Side-chain changes in a minibinder against a bacterial PTS EIIB domain

The starting design is a minibinder of 79 residues whose three helices lie against the strands and neighbouring loops of its target, the PTS EIIB type-1 domain of the beta-glucoside-specific EIIBCA component from Dickeya chrysanthemi. All structures and binding outcomes described here are computer predictions, not measurements.

Target sequence: MNYETLASEIRDGVGGQENIISVIHCATRLRFKLRDNTNANADALKNNPGIIMVVESGGQFQVVVGNQVADVYQALLSLDGMARFS

Starting design: SEELSEEEVKEVLDKGLDALDLAYKNAKKFAAAAGITEEEFERAALLGIIGFARDFYRKYMPRSKSQLERFDEFYRRQQ

Computed backbone of the complex, before any changes:
């Protein structure tokens, strides 16, 4: 239930808000478009206990969190500097 | 055949997760009608996603032992 902490770790893991072009979510995944995928730390995200896996496909950097994704997405948009992605 | 490239493996994983996303969305509607609590449904759905990921990695990414251990740990935490 630490959605705020998890969201902050995801933001940092994808390279910070400066690296994010856009973010949406589906039923289980956050789907990021990043400026530079090499600025992301996929290994740190893969090892996060709140993250099931990371998938890079279709021009997206995807973070699979499961059925709590909507709560995590809202927490993500609530972080400082992230409201512009809504 | 098990001769998929790394890119093809990632694409198969992406498509499999798409199918799970749709299945989860549809199953949620039925769970509410059947009187299954949101908490019970969320736990079952999460276990389904973890199980898919584990089976996928066992088949296509078996050398990813740290990730397979992570899936097993995730699964145990949902007990």
């Amino acid at each position: 239930m630490n959605y705020e902490t998890l969201a902050s770790e995801i933001r940092d893991g994808v390279g910070g808000q400066e690296n994010i072009i856009s973010v949406i979510h589906c039923a289980t995944r956050l789907r990021f478009k990043l400026r530079d995928n090499t600025n992301a730390n996929a290994d740190a995200l893969k090892n996060n206990p709140g993250i099931i896996m990371v998938v890079e496909s279709g021009g997206q950097f995807q973070v699979v969190v499961g059925n709590q994704v909507a709560d995590v997405y809202q927490a993500l948009l609530s972080l400082d500097g992230m409201a512009r992605f809504s | 055949s098990e001769e998929l490239s790394e890119e093809e493996v990632k694409e198969v994983l992406d498509k499999g997760l798409d199918a799970l996303d749709l299945a989860y969305k549809n199953a949620k509607k039925f769970a509410a009608a059947a009187g299954i609590t949101e908490e019970e449904f969320e736990r079952a759905a999460l276990l389904g996603i973890i199980g898919f990921a584990r089976d996928f990695y066992r088949k296509y990414m078996p050398r990813s032992k740290s990730q397979l251990e992570r899936f097993d740990e995730f699964y145990r935490r949902q007990q």

On binder helix 1, D14, D18 and D21 form salt bridges with target R29, and D18 also pairs with target R31. Binder L13 rests on target M53 and V55, and binder L17 lies along target R29. Helices 2 and 3 cover the hydrophobic target pair I52 and M53, while binder R70 and R77 hydrogen bond to the target backbone just before that pair.

The first trial makes I49->F in helix 2, where the isoleucine touches target T28 and I52. Predicted binding after this change is far better than that of the starting design, and the variant becomes the running best. The phenylalanine lies on target M53 instead, and contacts shift along helix 1, with binder L17 reaching target V64. An aromatic ring pairs well with methionine, which may explain the gain.

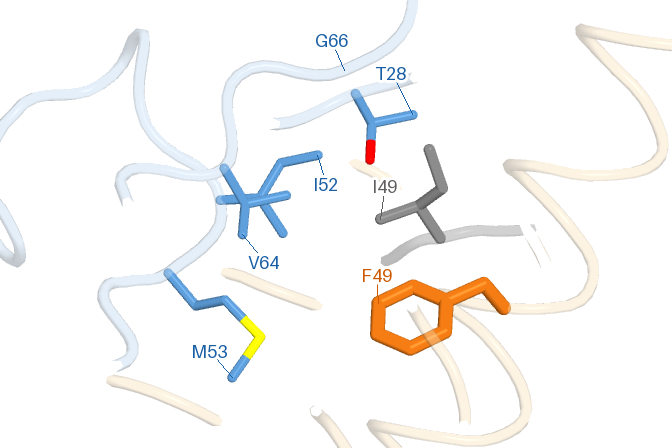
I49->F near target T28, I52 and M53, with the old side chain gray, the new one orange and target residues blue. Throughout, dashed lines are the polar contacts of just the one model drawn; the text follows the consensus of the predictions, so the two can differ.

K10->W replaces a helix 1 lysine that sits near the like charge of target K46. The change increases the binder's predicted affinity and is carried forward. The tryptophan lies against target V55 and E56 and hydrogen bonds to the backbone of V54. Both the relief of charge repulsion and the new contact with the strand could contribute.

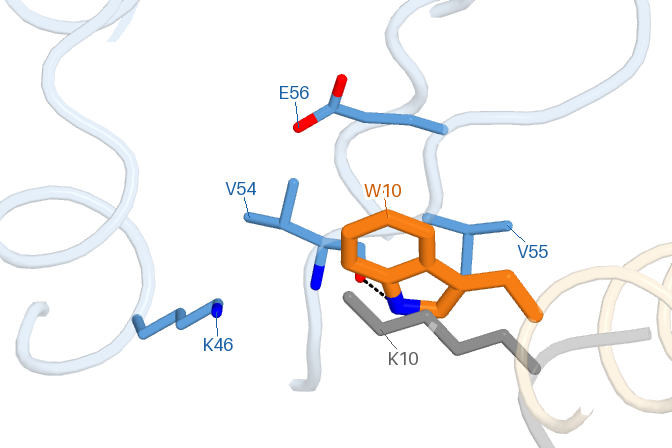
K10->W beside target K46, V54, V55 and E56.

F74->Q alters a helix 3 ring that covers target G50, I51 and I52. In this variant, the modelled bond with the target is far weaker than in the running best. The glutamine only grazes target I51 and I52. Farther away, binder W10 loses its backbone hydrogen bond, and binder E6 its salt bridge to target K46. In this sequence context, removing the ring seems to unsettle helix 1 as well.

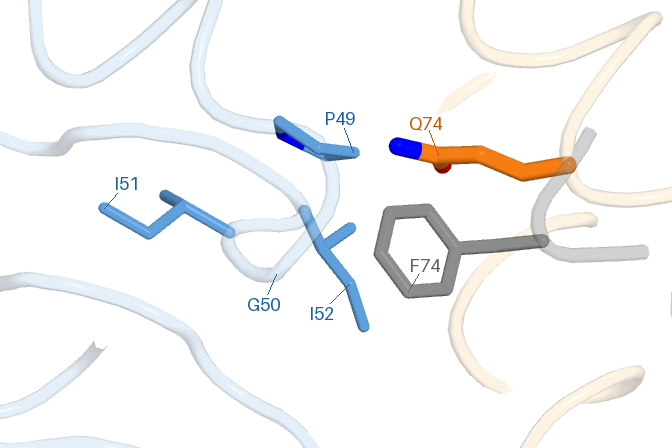
F74->Q beside target P49, G50, I51 and I52.

R70->I + Q78->S changes two positions in helix 3. The arginine hydrogen bonds to the backbone of target N47, N48 and I51 and leans on N47 and I52, while the glutamine has no lasting contact. The variant's engagement with the target is predicted to fade. The isoleucine touches only target I52, and the serine finds no partner. The lost hydrogen bonds are the likelier cause, although the trial does not separate the changes.

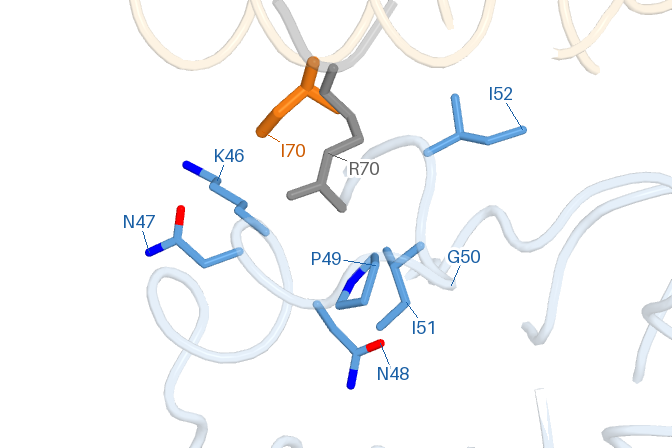
R70->I beside target N47, N48, I51 and I52.

W10->N puts a small amide in place of the tryptophan that contacts target V54, V55 and E56. Its computed effect on binding is neutral, and the running best keeps W10. The asparagine still touches target V55, which suggests that a large ring is dispensable here and that the earlier gain owed something to removing the lysine.

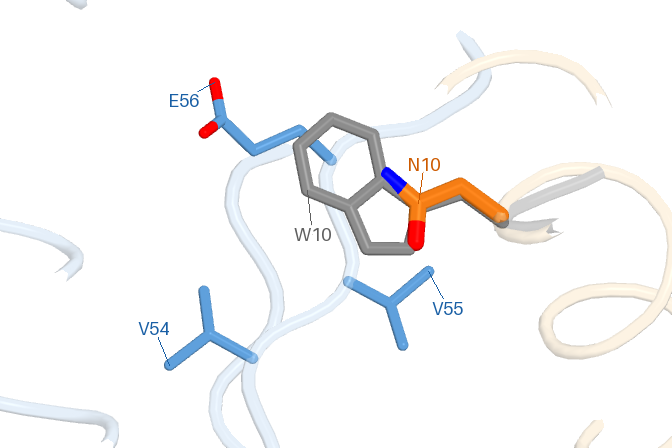
W10->N beside target V54, V55 and E56.

D21->H replaces a helix 1 aspartate that pairs with target R29 and R31, touches C26 and hydrogen bonds to the backbone of A27. In predicted binding, the advantage goes to the running best by a wide margin. The histidine merely rests on target A27. Bulkier and mostly uncharged, it probably cannot stand in for a carboxylate that serves both the arginines and the loop backbone.

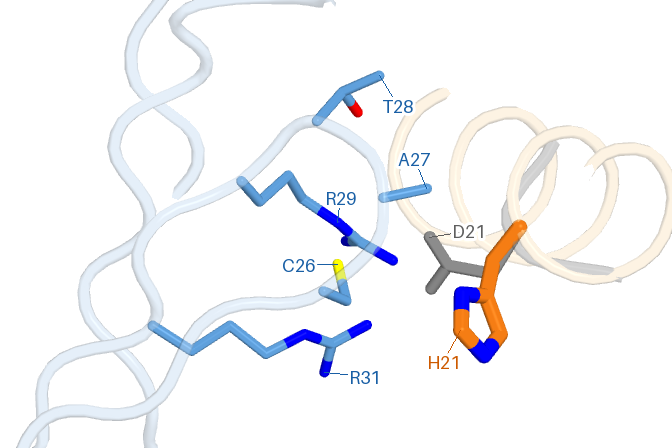
D21->H among target C26, A27, R29 and R31.

R70->K exchanges one positive side chain for another where the binder meets the backbone of target N47, N48 and I51. Modelled binding after the change is far worse than that of the running best. The lysine bonds to the backbone of target K46, N48 and I51 but no longer lies against N47 and I52, and binder E6 and W10 lose contacts. Charge alone appears insufficient, and the arginine's broad, flat guanidinium group may set the fit.

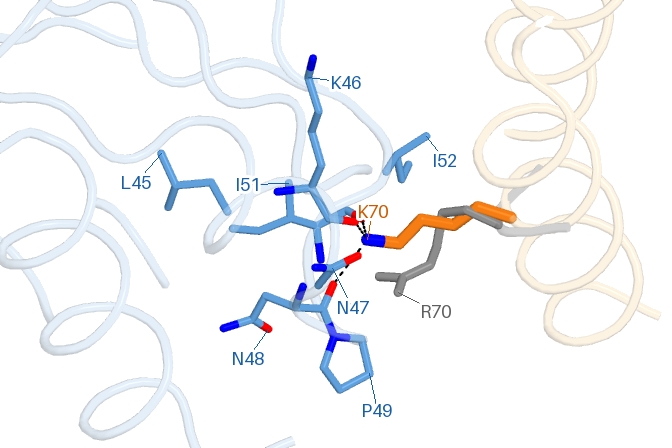
R70->K beside target K46, N47, N48, I51 and I52.

W10->E places an acid where the tryptophan meets the target strand from V54 to E56. The change sharply decreases the binder's predicted affinity. The glutamate touches target E56 and hydrogen bonds to its backbone, but the contacts with V54 and V55 are gone. Since neutral asparagine is tolerated here, repulsion from the acidic target E56 is a plausible cause.

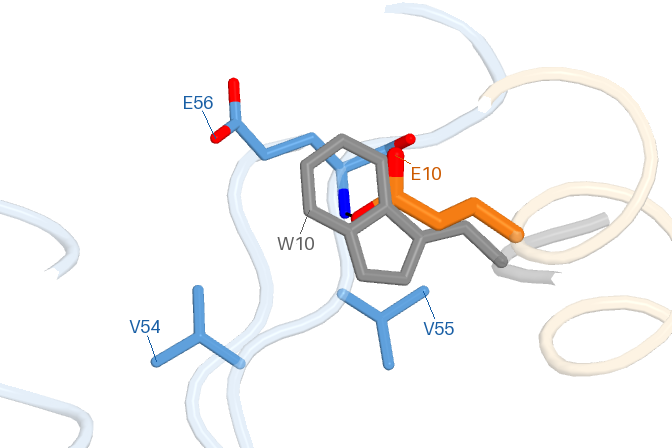
W10->E beside target V54, V55 and E56.

W10->M + R70->F puts nonpolar side chains in place of the tryptophan on target V55 and E56 and the arginine bonded to the backbone around target N48. The variant's bond with the target is expected to be far weaker than in the running best. The methionine only brushes the strand, and the phenylalanine rests on target P49. Neither replaces the old backbone hydrogen bonds, so either change could be responsible.

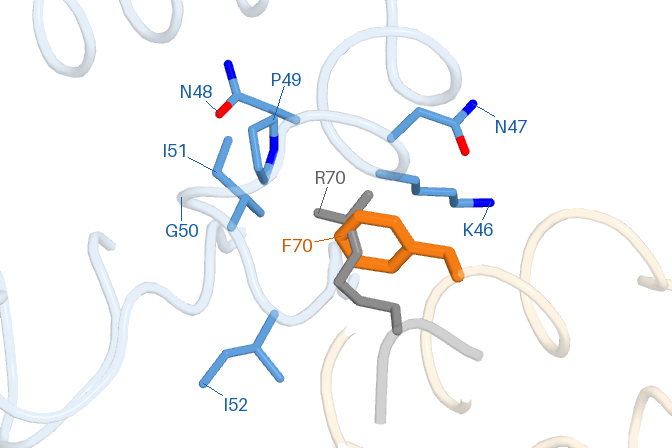
R70->F beside the target segment from K46 to I52, including P49.

D18->S removes a helix 1 charge that pairs with target R29 and R31. Predicted engagement with the target remains about steady, and D18 stays in the running best. The serine hydrogen bonds to target R29. Binder D14 and D21 still offer negative charge to the arginines, which may make an acid at position 18 partly redundant.

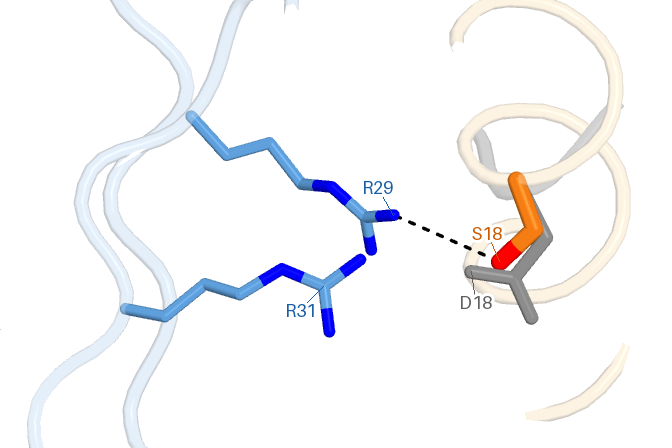
D18->S facing target R29 and R31.

W10->L + L17->Q changes the tryptophan along target V54 to E56 together with the helix 1 leucine that lies on target R29 and V64. The computed effect on binding is strongly unfavorable. The variant cannot be placed reliably on the target, so no new contacts can be described. A polar group in the leucine's nonpolar site may be costly, but its share of the loss is unknown.

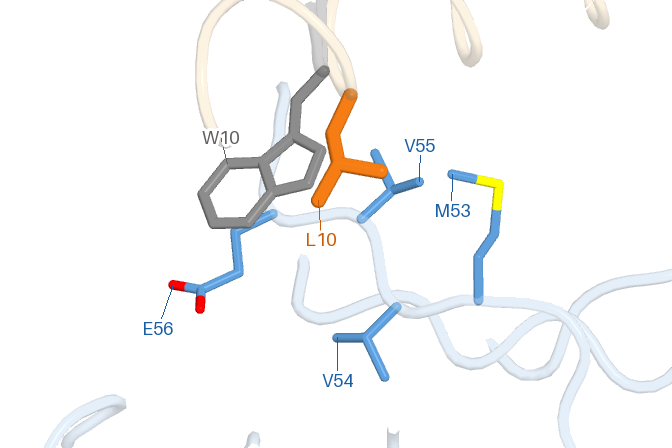
W10->L near target M53 to E56, with the variant laid onto the earlier design's pose.

R43->H + R70->L replaces a helix 2 arginine that just reaches target N67 and the helix 3 arginine that holds the backbone of target N47, N48 and I51. The predicted advantage lies heavily with the running best. The histidine makes no stable contact, the leucine only skims target K46 and N47, and the contacts of helix 1 rearrange. Position 70 had more to lose and is the likelier source, though the changes are not tested apart.

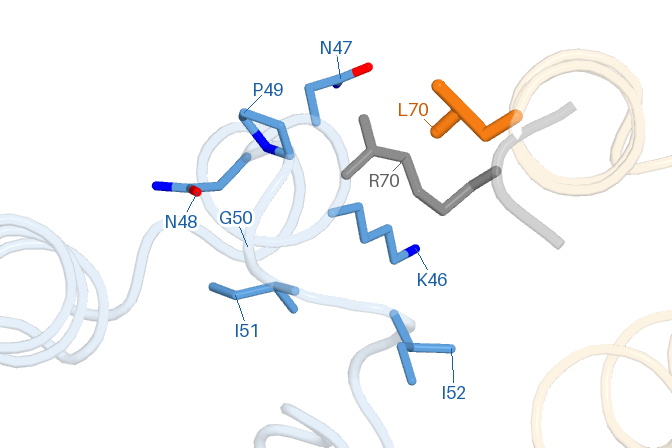
R70->L beside target K46, N47, N48 and I51.

L17->W enlarges the side chain that sits on target R29 and V64. Predicted binding after the change is worse than that of the running best. The tryptophan keeps both partners and extends to target M53, while binder F49 loses its contact with that methionine. The two rings may be competing for the same surface.

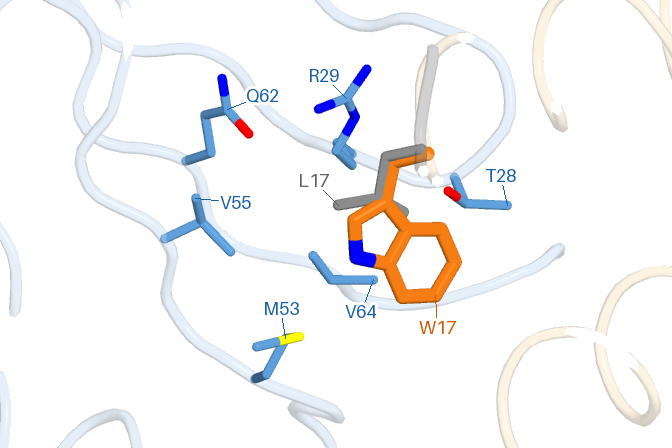
L17->W among target R29, M53 and V64.

F71->Q + F74->Y makes two helix 3 residues more polar, the first lying on target I52 and M53 and the second on target G50 to I52. Together the changes greatly decrease the modelled affinity. Neither new side chain stays in contact with the target, and binder W10, Q67 and R70 lose hydrogen bonds to its backbone. This part of helix 3 probably lifts off the hydrophobic patch, an effect that cannot be assigned to either change alone.

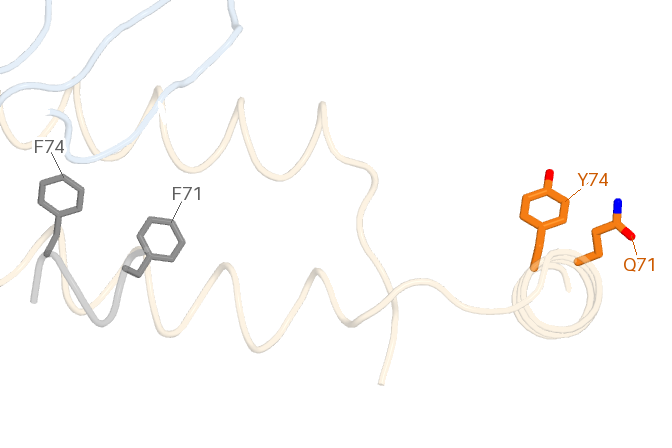
F71->Q + F74->Y, with the old binder laid onto the new pose and no target residue near enough to be drawn.

W10->N + F74->Q puts amides in place of the rings that contact target V54 to E56 and G50 to I52. In this variant, the predicted bond with the target is stronger than in the running best, and both changes are carried forward. Binder N10 touches target V55 and hydrogen bonds to the backbone of E56. Binder Q74 bonds to the backbone of target P49 and I51 and rests on I52, which binder L46 now also reaches.

Alone, W10->N was neutral and F74->Q strongly unfavorable in the predictions, and neither made these hydrogen bonds. The gain therefore belongs to the pair. Removing both rings may let the binder settle into a position from which each amide can reach the target backbone.

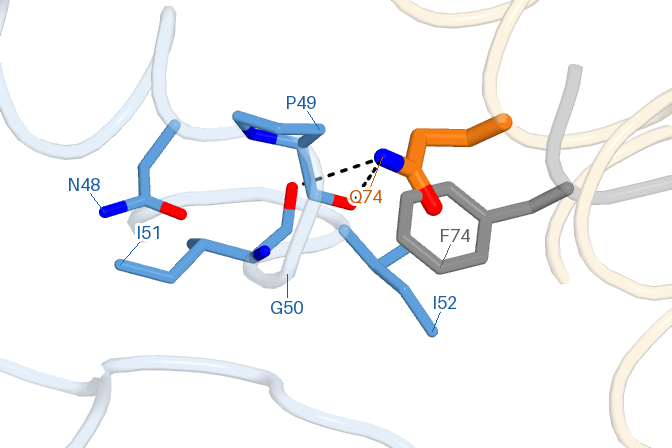
F74->Q beside target N48, P49, I51 and I52.

R70->A shortens an arginine that, in the new running best, leans on target K46 and hydrogen bonds to N47. The variant's engagement with the target is expected to fade. The alanine has no persistent contact, binder E6 loses its salt bridge to target K46, and binder Q78 leaves target I52. Even with different partners, the arginine seems to steady this edge of the interface.

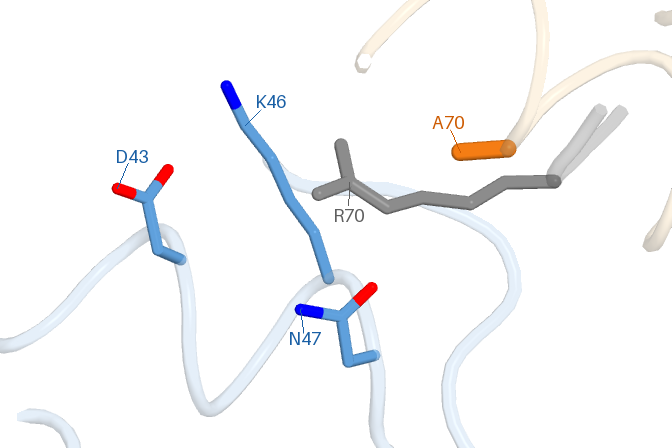
R70->A near target D43, K46 and N47.

L17->E + Q74->M replaces the leucine on target R29 and V64 and the glutamine bonded to the backbone of target P49 and I51. The computed effect on binding is strongly unfavorable. No dependable bound arrangement emerges, so contacts cannot explain the result. On chemical grounds, a charge beside target V64 and the loss of the amide's hydrogen bonds could both hurt.

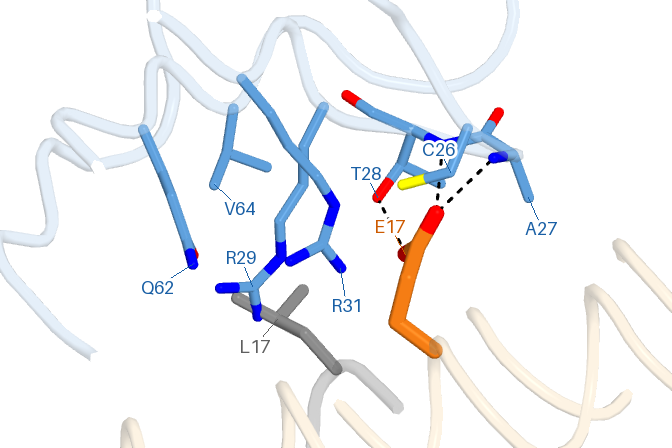
L17->E near target R29, R31, Q62 and V64.

L17->E + L46->H makes the same change over target R29 and V64 and also replaces the helix 2 leucine that touches target I52. The running best holds a large advantage in predicted binding. Again the binder's position on the target is uncertain. Both variants containing E17 fare badly, which suggests that this site prefers a nonpolar side chain despite the nearby arginines, but neither isolates that change.

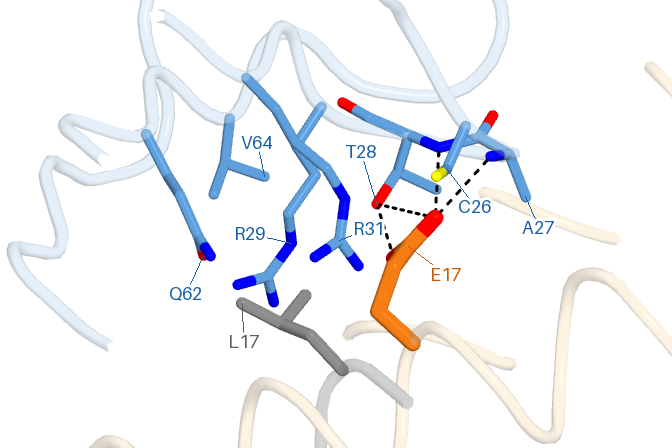
L17->E with target T28, R29 and V64 nearby.

The best design overall carries K10->N + I49->F + F74->Q relative to the start. It is predicted to bind far better than the starting design, and its interface is modelled with confidence.

Final design: SEELSEEEVNEVLDKGLDALDLAYKNAKKFAAAAGITEEEFERAALLGFIGFARDFYRKYMPRSKSQLERFDEQYRRQQ

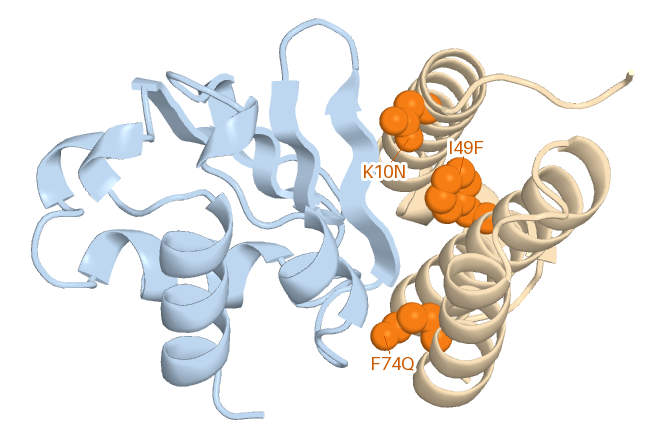
The whole final complex, with the target pale blue, the binder pale orange and the side chains that differ from the start as orange spheres.

The predictions favor a binder that meets target R29 and R31 with acidic side chains. Binder D14, D18 and D21 fill this role: histidine is a poor substitute at 21, serine suffices at 18, and position 14 is untested. Among these acids, position 17 does best with a medium-sized nonpolar residue, leucine, against target V64. Target I52 and M53 call for hydrophobic cover, supplied by binder L46, F49, I50 and F71, with the clearest evidence for an aromatic ring at 49.

At the edges, the predictions favor hydrogen-bonding side chains: arginine at binder position 70 near target N47, and asparagine at 10 together with glutamine at 74, both reaching the target backbone. They disfavor lysine or glutamate at 10, extra bulk and probably polarity at 17, and every replacement tried at 70, even lysine. Positions 10 and 74 are best chosen together, since glutamine at 74 is favored alongside N10 and strongly disfavored alongside W10.